# Side-chain preferences of a minibinder against a FlgN family protein

The starting design is an 86-residue helical minibinder that rests against a bacterial FlgN family protein through its helix 1, its helix 3 and the loop leading into helix 3. All structures here are computed rather than measured, so every effect on binding is a prediction.

Target sequence: MIKNITDEMSSLVIKMKDLINSDIEDIKAARHEKLLDRNDDKQKYMDRIIELRKNLNDELVNKMQEGVDINTYRDDVDTLEQQLQELHILNAKLASIVLPIQQMYKDIVEELTSQSGGNIVEIKV

Starting binder sequence: NEKLVKKLVKAFQKLFFAAAAELEAQDSSEAREKVVDKSLKKAKKINKKVAKKHGKKLSDKFFKKLRIALKLQKELADELAAEEAS

Computed backbone of the complex, before any changes:
């Protein structure tokens, strides 16, 4: 029961890491148009991870109430928490690339439009 | 001017991606700091070329923001290297 939950969470974390690494590789290769393609899958996996984390916590509480020594699950839980921390770091790396890229477009447009002395022909048809 | 904006966006984004990749390849925090400085110099050269060709340039404010973004990339690369060493 707990092993099945931790195994599924670990599989989803691996899939999430693969998607994030693919996004990073597309960014490095200047394939920025592909970044949004994986967002639905990333959201689906993340929602499932959140659900399973709640289920894991609930099951651990149940085992404690039954008098089971939950230290028998410690290694599996610790491994999972390490995987979740690695996922967090990897996602922070992706965000640190994506946010400045999005901001650069806005900043360049603003500054070049300002220097044109209010020449805003390119903004609206 | 829309073509100029798109060209500059592509050039600076490509520069930023190349910097991020080069930071990952370095084996020390000092080497990563040199990548930041080198990348910023390249960015300023692009701006100088555009100013000469088109009479428009990006401000010091833009380059301050770019420096902050590059330094964040360096800090994250430093943290990832520290994680691997432990």
């Amino acid at each position: 029961m707990i092993k099945n939950i931790t195994d599924e969470m670990s599989s989803l974390v691996i899939k999430m890491k693969d998607l994030i690494n693919s996004d990073i590789e597309d960014i490095k290769a200047a394939r920025h148009e592909k970044l949004l393609d994986r967002n639905d899958d990333k959201q689906k996996y993340m929602d499932r991870i959140i659900e399973l984390r709640k289920n894991l916590n609930d099951e651990l509480v149940n085992k404690m109430q039954e008098g089971v020594d939950i230290n028998t699950y410690r290694d599996d839980v610790d491994t999972l928490e390490q995987q979740l921390q690695e996922l967090h770091i990897l996602n922070a790396k992706l965000a640190s690339i994506v946010l400045p890229i999005q901001q650069m477009y806005k900043d360049i447009v603003e500054e070049l439009t300002s220097q044109s002395g209010g020449n805003i022909v390119e903004i609206k048809v | 001017n829309e073509k100029l904006v798109k060209k500059l966006v592509k050039a600076f984004q490509k520069l930023f991606f190349a910097a991020a990749a080069e930071l990952e390849a370095q084996d020390s925090s000092e080497a990563r700091e040199k990548v930041v400085d080198k990348s910023l110099k390249k960015a300023k050269k692009i701006n100088k070329k555009v100013a000469k060709k088109h009479g428009k340039k990006l401000s010091d404010k833009f380059f301050k923001k770019l420096r902050i973004a590059l330094k964040l990339q360096k800090e994250l690369a430093d943290e990832l290297a520290a994680e691997e060493a432990s």

On binder helix 1, L4, V5 and V9 cover target Y105, I108, V109 and L112, while F16 and F17 lie around target I97. The binder loop hydrogen-bonds to target E111, Q115 and S116. Binder helix 3 follows the target from I108 back to I89, with binder K65 forming a salt bridge to target D107.

Each candidate is made from the current lead, initially the starting design, and compared with it. All edits are to the binder.

## The later turns of helices 1 and 3

E24Y, on helix 1, leaves predicted binding about unchanged and is not kept. The glutamate's salt bridge to target K93 gives way to a tyrosine contact with target I97, and the binder shifts. The new nonpolar contact may offset the lost charge pair, or neither may matter much.

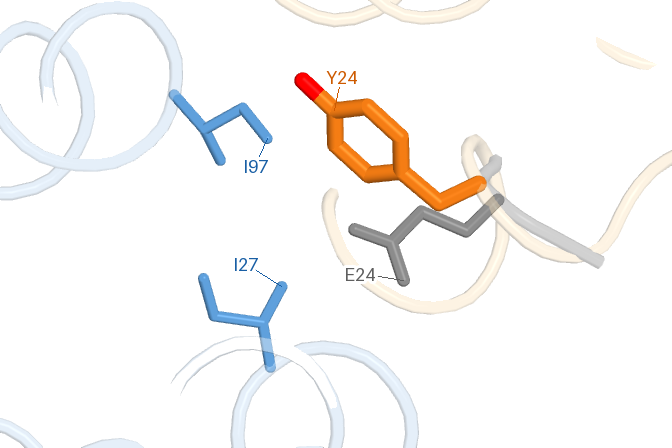
E24Y near target I27 and I97, with the old binder laid onto the new pose, the old side chain gray, the new one orange and target residues blue. Each close-up shows one of several predicted models, with close polar atoms joined by dashes; the discussion ignores those that don't recur across predictions.

F17K, also on helix 1, gives a large predicted gain. The phenylalanine sits among target I27, H32, I97 and I101, whereas the lysine lies along target A30 and R31 and forms a salt bridge with E33. The binder repositions, bringing its L8 to target L112, its Q13 to target Y105 and its F16 to target H32, while its E24 leaves target K93. Lysine's long, positively tipped chain suits this polar patch, though the gain may owe as much to the new pose. This candidate becomes the current lead.

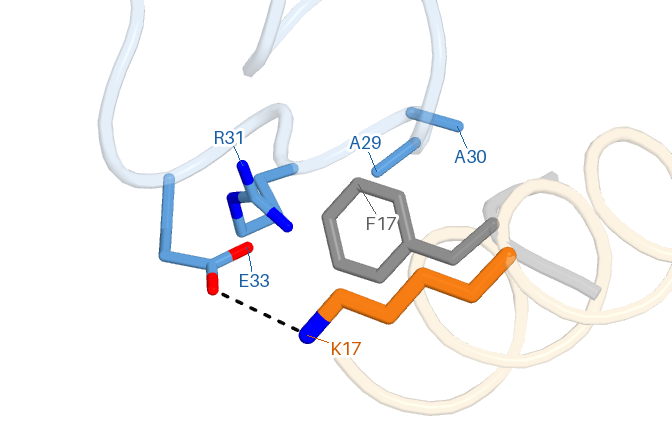
F17K with target A29, A30, R31 and E33, the old binder laid onto the new pose.

With L80E, near the end of helix 3, predicted binding is improved. The leucine rests against target K28, which the glutamate only grazes, and binder K65 picks up contact with target M104. An acid plausibly suits the neighborhood of a lysine, but no salt bridge appears, so the contacts do not settle the cause. L80E joins F17K in the current lead.

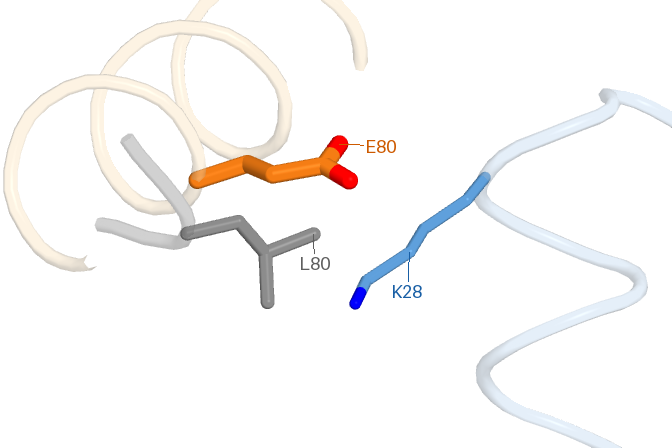
L80E beside target K28.

## Along the target helix from L112 to S96

L8M+V9M+A20I, all on helix 1, is predicted to weaken binding and is dropped. M8 keeps the leucine's contact with target L112, M9 reaches target I108 as well as Y105, and I20 presses on target K28 and A30, which alanine only brushes. Binder Q13 trades target Y105 for hydrogen bonds to A30 and E33, and binder K17 loses its salt bridge. That rearrangement may outweigh the added packing, but no single edit can be blamed.

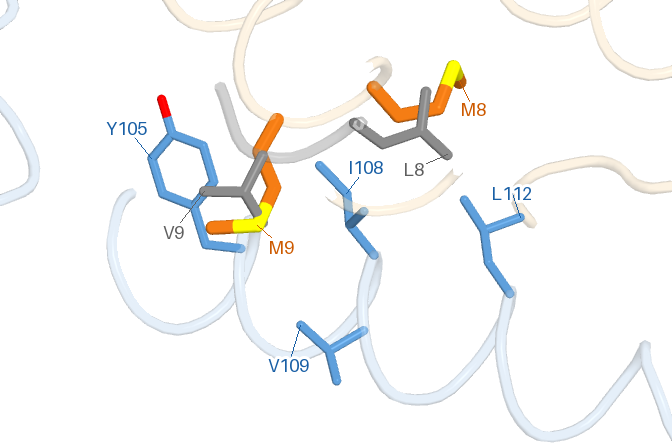
V9M and L8M with target Y105, I108, V109 and L112.

L4A+S59N+A69I, spread over helix 1, the loop and helix 3, brings a predicted loss. A4 largely gives up the leucine's contact with target L112, and N59 loses the serine's backbone and side-chain hydrogen bonds to target E111. I69 fits against target P100, I101 and M104, a surface alanine hardly reaches. The losses at the L112 end probably outweigh that packing, although the edits are not separated. None is kept.

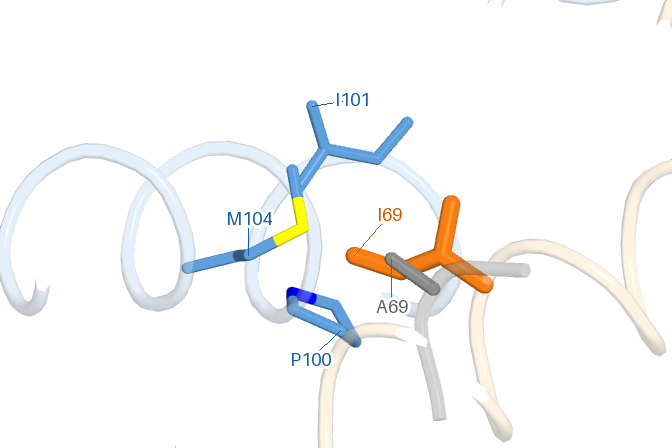
A69I facing target P100, I101 and M104.

L72F, on helix 3, makes little difference to predicted binding. The ring keeps the leucine's contact with target P100 and extends to S96 and I97. Covering more surface here is apparently not enough to help, and the current lead stands.

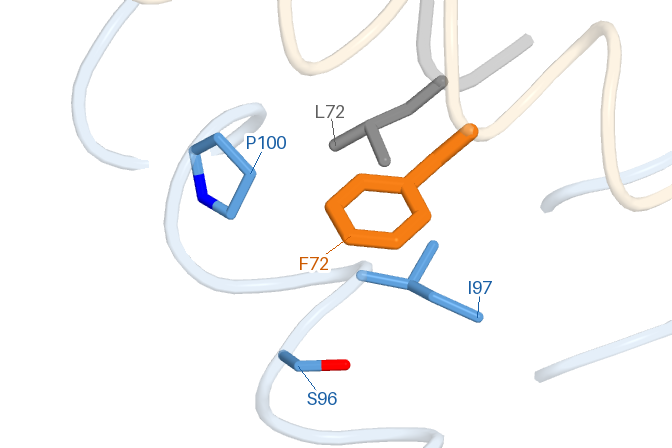
L72F with target S96, I97 and P100.

## Around target K28 and D107

Predicted binding is essentially unchanged by A20Y on helix 1. The tyrosine leans on target K28 more fully than alanine does, but binder K17 comes away from target A30 and R31. The two effects may cancel, and the edit is not carried forward.

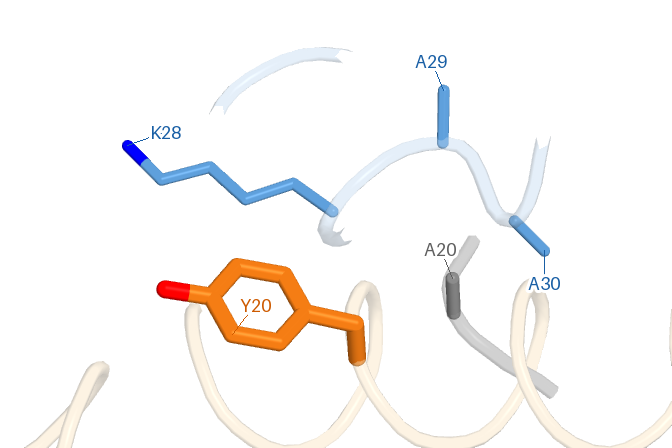
A20Y beside target K28, A29 and A30.

Q73L, on helix 3, reduces predicted binding. The glutamine hydrogen-bonds to the backbone of target I27 and K28, while leucine cannot make such bonds and only skims I27. This stretch of backbone seems to need a polar partner, and Q73 stays.

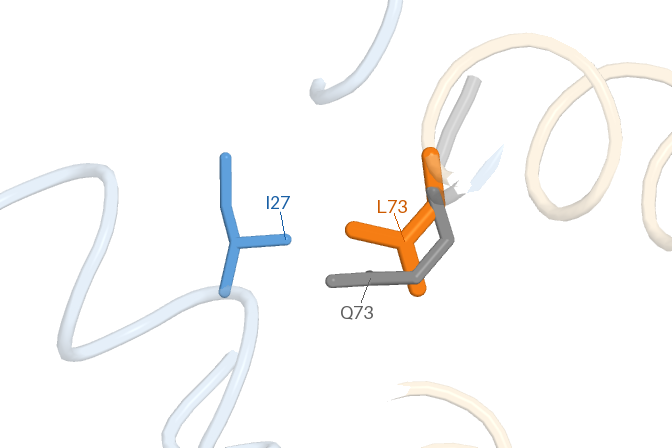
Q73L near target I27, the old binder laid onto the new pose.

For K65W, on helix 3, the result is a large predicted loss. The lysine runs along target Q103, M104 and D107 and pairs its charge with D107. The tryptophan variant cannot be placed reliably, so its contacts are unknown. Lost charge and added bulk are both possible causes, and the edit is discarded.

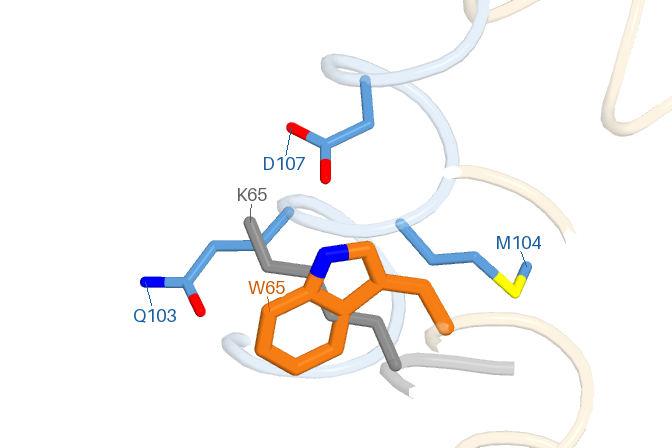
K65W laid onto the earlier design's pose, with target Q103, M104 and D107.

E24Q, on helix 1, is about neutral for predicted binding and is not kept. In the current lead the glutamate has no stable partner, and the glutamine merely brushes target K28. Together with E24Y, this suggests that position 24 contributes little.

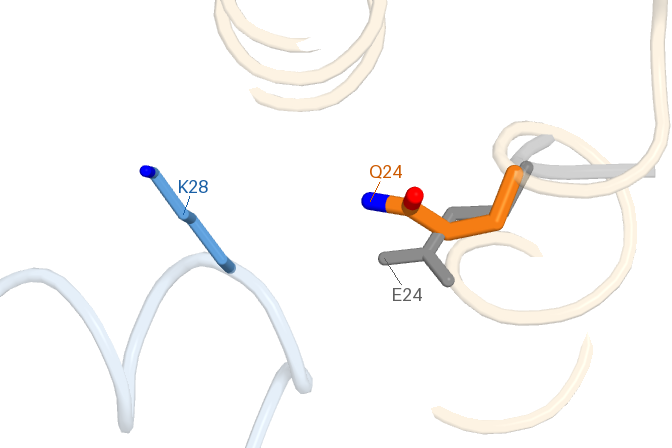
E24Q near target K28.

## The central face and the binder loop

L8Y+Q13G+I68R is predicted to weaken binding sharply. On helix 1, Y8 adds target I108 to the existing L112 contact, while G13 gives up most of the glutamine's contact with target Y105. On helix 3, residue 68 stays at the fringe of target P100. Glycine may both remove packing and destabilize the helix, but its share of the loss is not isolated. The current lead is retained.

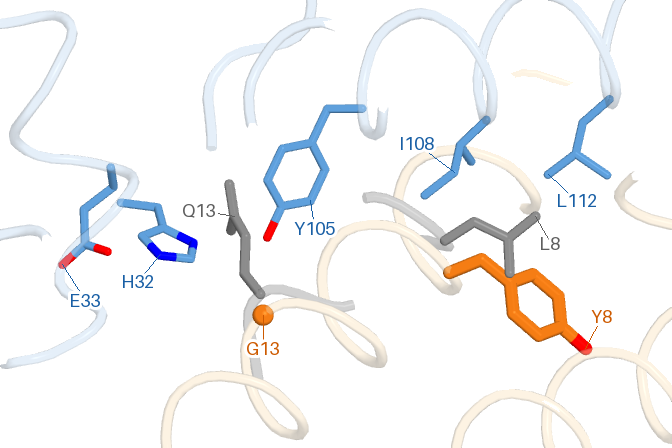
L8Y and Q13G with target H32, E33, Y105, I108 and L112.

With K65Y, on helix 3, predicted binding is greatly reduced. The tyrosine still lies against target Q103, M104 and D107, but a hydrogen bond replaces the salt bridge. Contacts farther along also change, with binder H54 meeting target L112 and Q115 as binder L4 and K57 lose them. Since both aromatic replacements fare badly, position 65 probably needs lysine's charge, its slender shape or both. K65 remains.

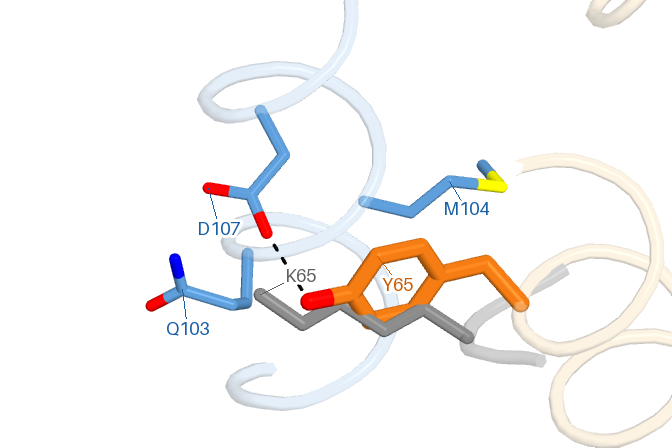
K65Y with target Q103, M104 and D107.

L4F, near the start of helix 1, yields no appreciable predicted change and is left out. Both side chains rest on target L112, and the larger ring finds no new partner, which may explain why it adds nothing.

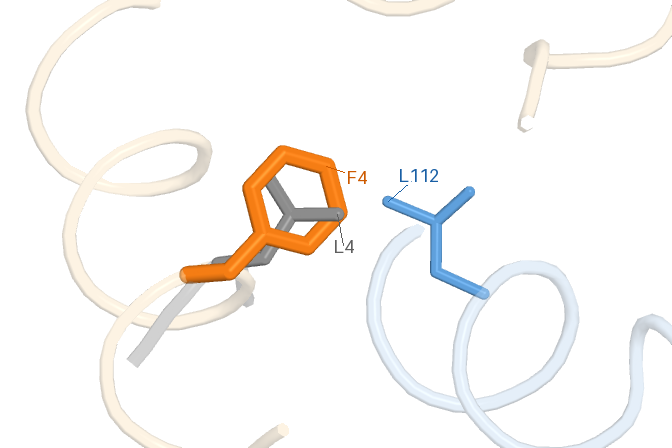
L4F beside target L112.

F16Y+L66Y+L72F produces a large predicted loss and is set aside. In the current lead, F16 on helix 1 meets target H32 and M104, while L66 and L72 on helix 3 meet target M104 and P100, respectively. The variant has no dependable modeled placement. Because L72F alone is neutral, suspicion falls on the tyrosines, which could crowd target M104 or bury unpaired hydroxyls, though neither is tested alone.

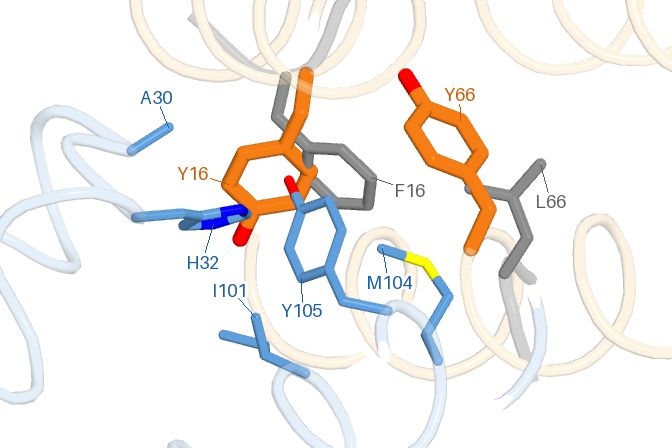
F16Y and L66Y laid onto the earlier design's pose, with target A30, H32, I101, M104 and Y105.

After L58F, in the loop, predicted binding stays about level. Phenylalanine covers target I108 and L112 just as leucine does, so either hydrophobic side chain appears adequate. The current lead keeps its leucine.

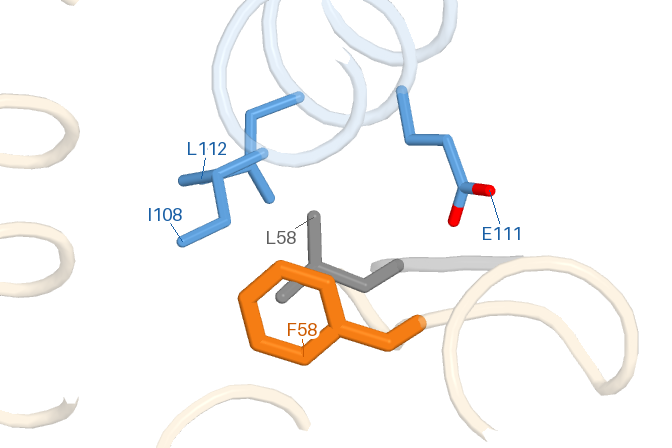
L58F with target I108, E111 and L112.

K57P+A69V+L72I is predicted to strengthen binding. On helix 3, V69 settles against target P100, I101 and M104, where alanine makes little contact, and I72 reaches target I97 in addition to P100. In the loop, P57 loses the backbone hydrogen bond to target Q115, and binder L58 leaves target I108 and L112. Better filling around P100 may outweigh these losses, but the edits share the credit, and similar contacts from A69I and L72F come with no gain in their own candidates. All three edits are carried forward.

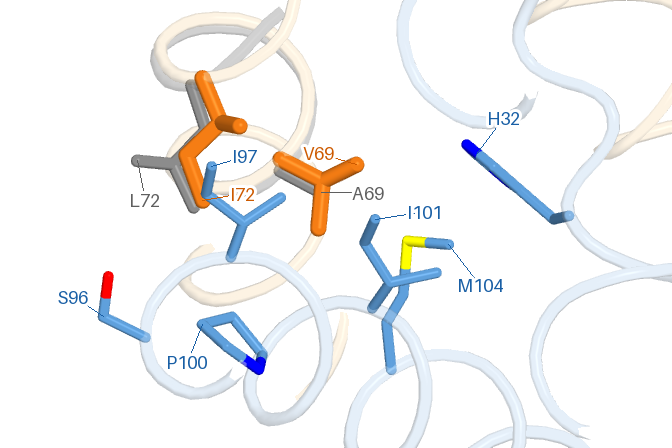
A69V and L72I with target H32, S96, I97, P100, I101 and M104.

## The whole interface

The best design overall is F17K+K57P+A69V+L72I+L80E. Its predicted binding is greatly improved over the start, and its interface is modeled with confidence.

Final binder sequence: NEKLVKKLVKAFQKLFKAAAAELEAQDSSEAREKVVDKSLKKAKKINKKVAKKHGKPLSDKFFKKLRIVLKIQKELADEEAAEEAS

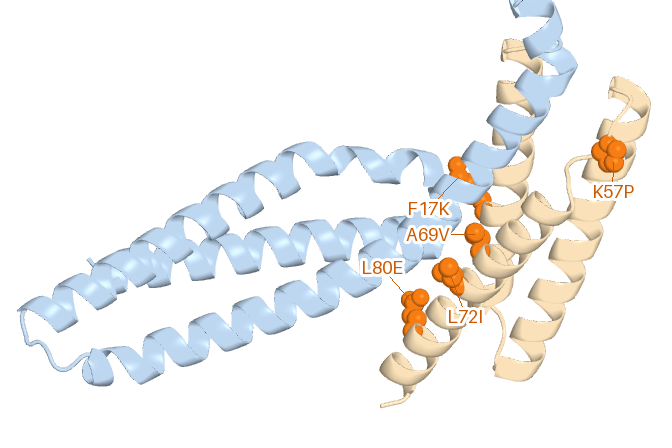
The final complex, with the target pale blue, the binder pale orange and side chains that differ from the start as orange spheres.

The predictions favor a hydrophobic binder face along the target helix from I97 to L112. Binder L4, V5, L8, V9 and F12 cover the end around target I108 and L112, binder F16, F62 and L66 surround target M104, and the compact, branched V69 and I72 meet target P100.

Around that face, they favor matched polar partners: lysine at 17 for target E33, lysine at 65 for target D107, and glutamine at 73 for the backbone at target I27. Glutamate is preferred to leucine at 80, near target K28. Serine at 59, bonded to target E111, also looks worth keeping, though that evidence comes from combined edits.

The predictions argue against aromatics at binder position 65 and leucine at 73 and, less certainly, against glycine at 13 or tyrosines at 16 and 66. Larger rings at 4, 20, 24, 58 and 72 are tolerated but bring no predicted gain.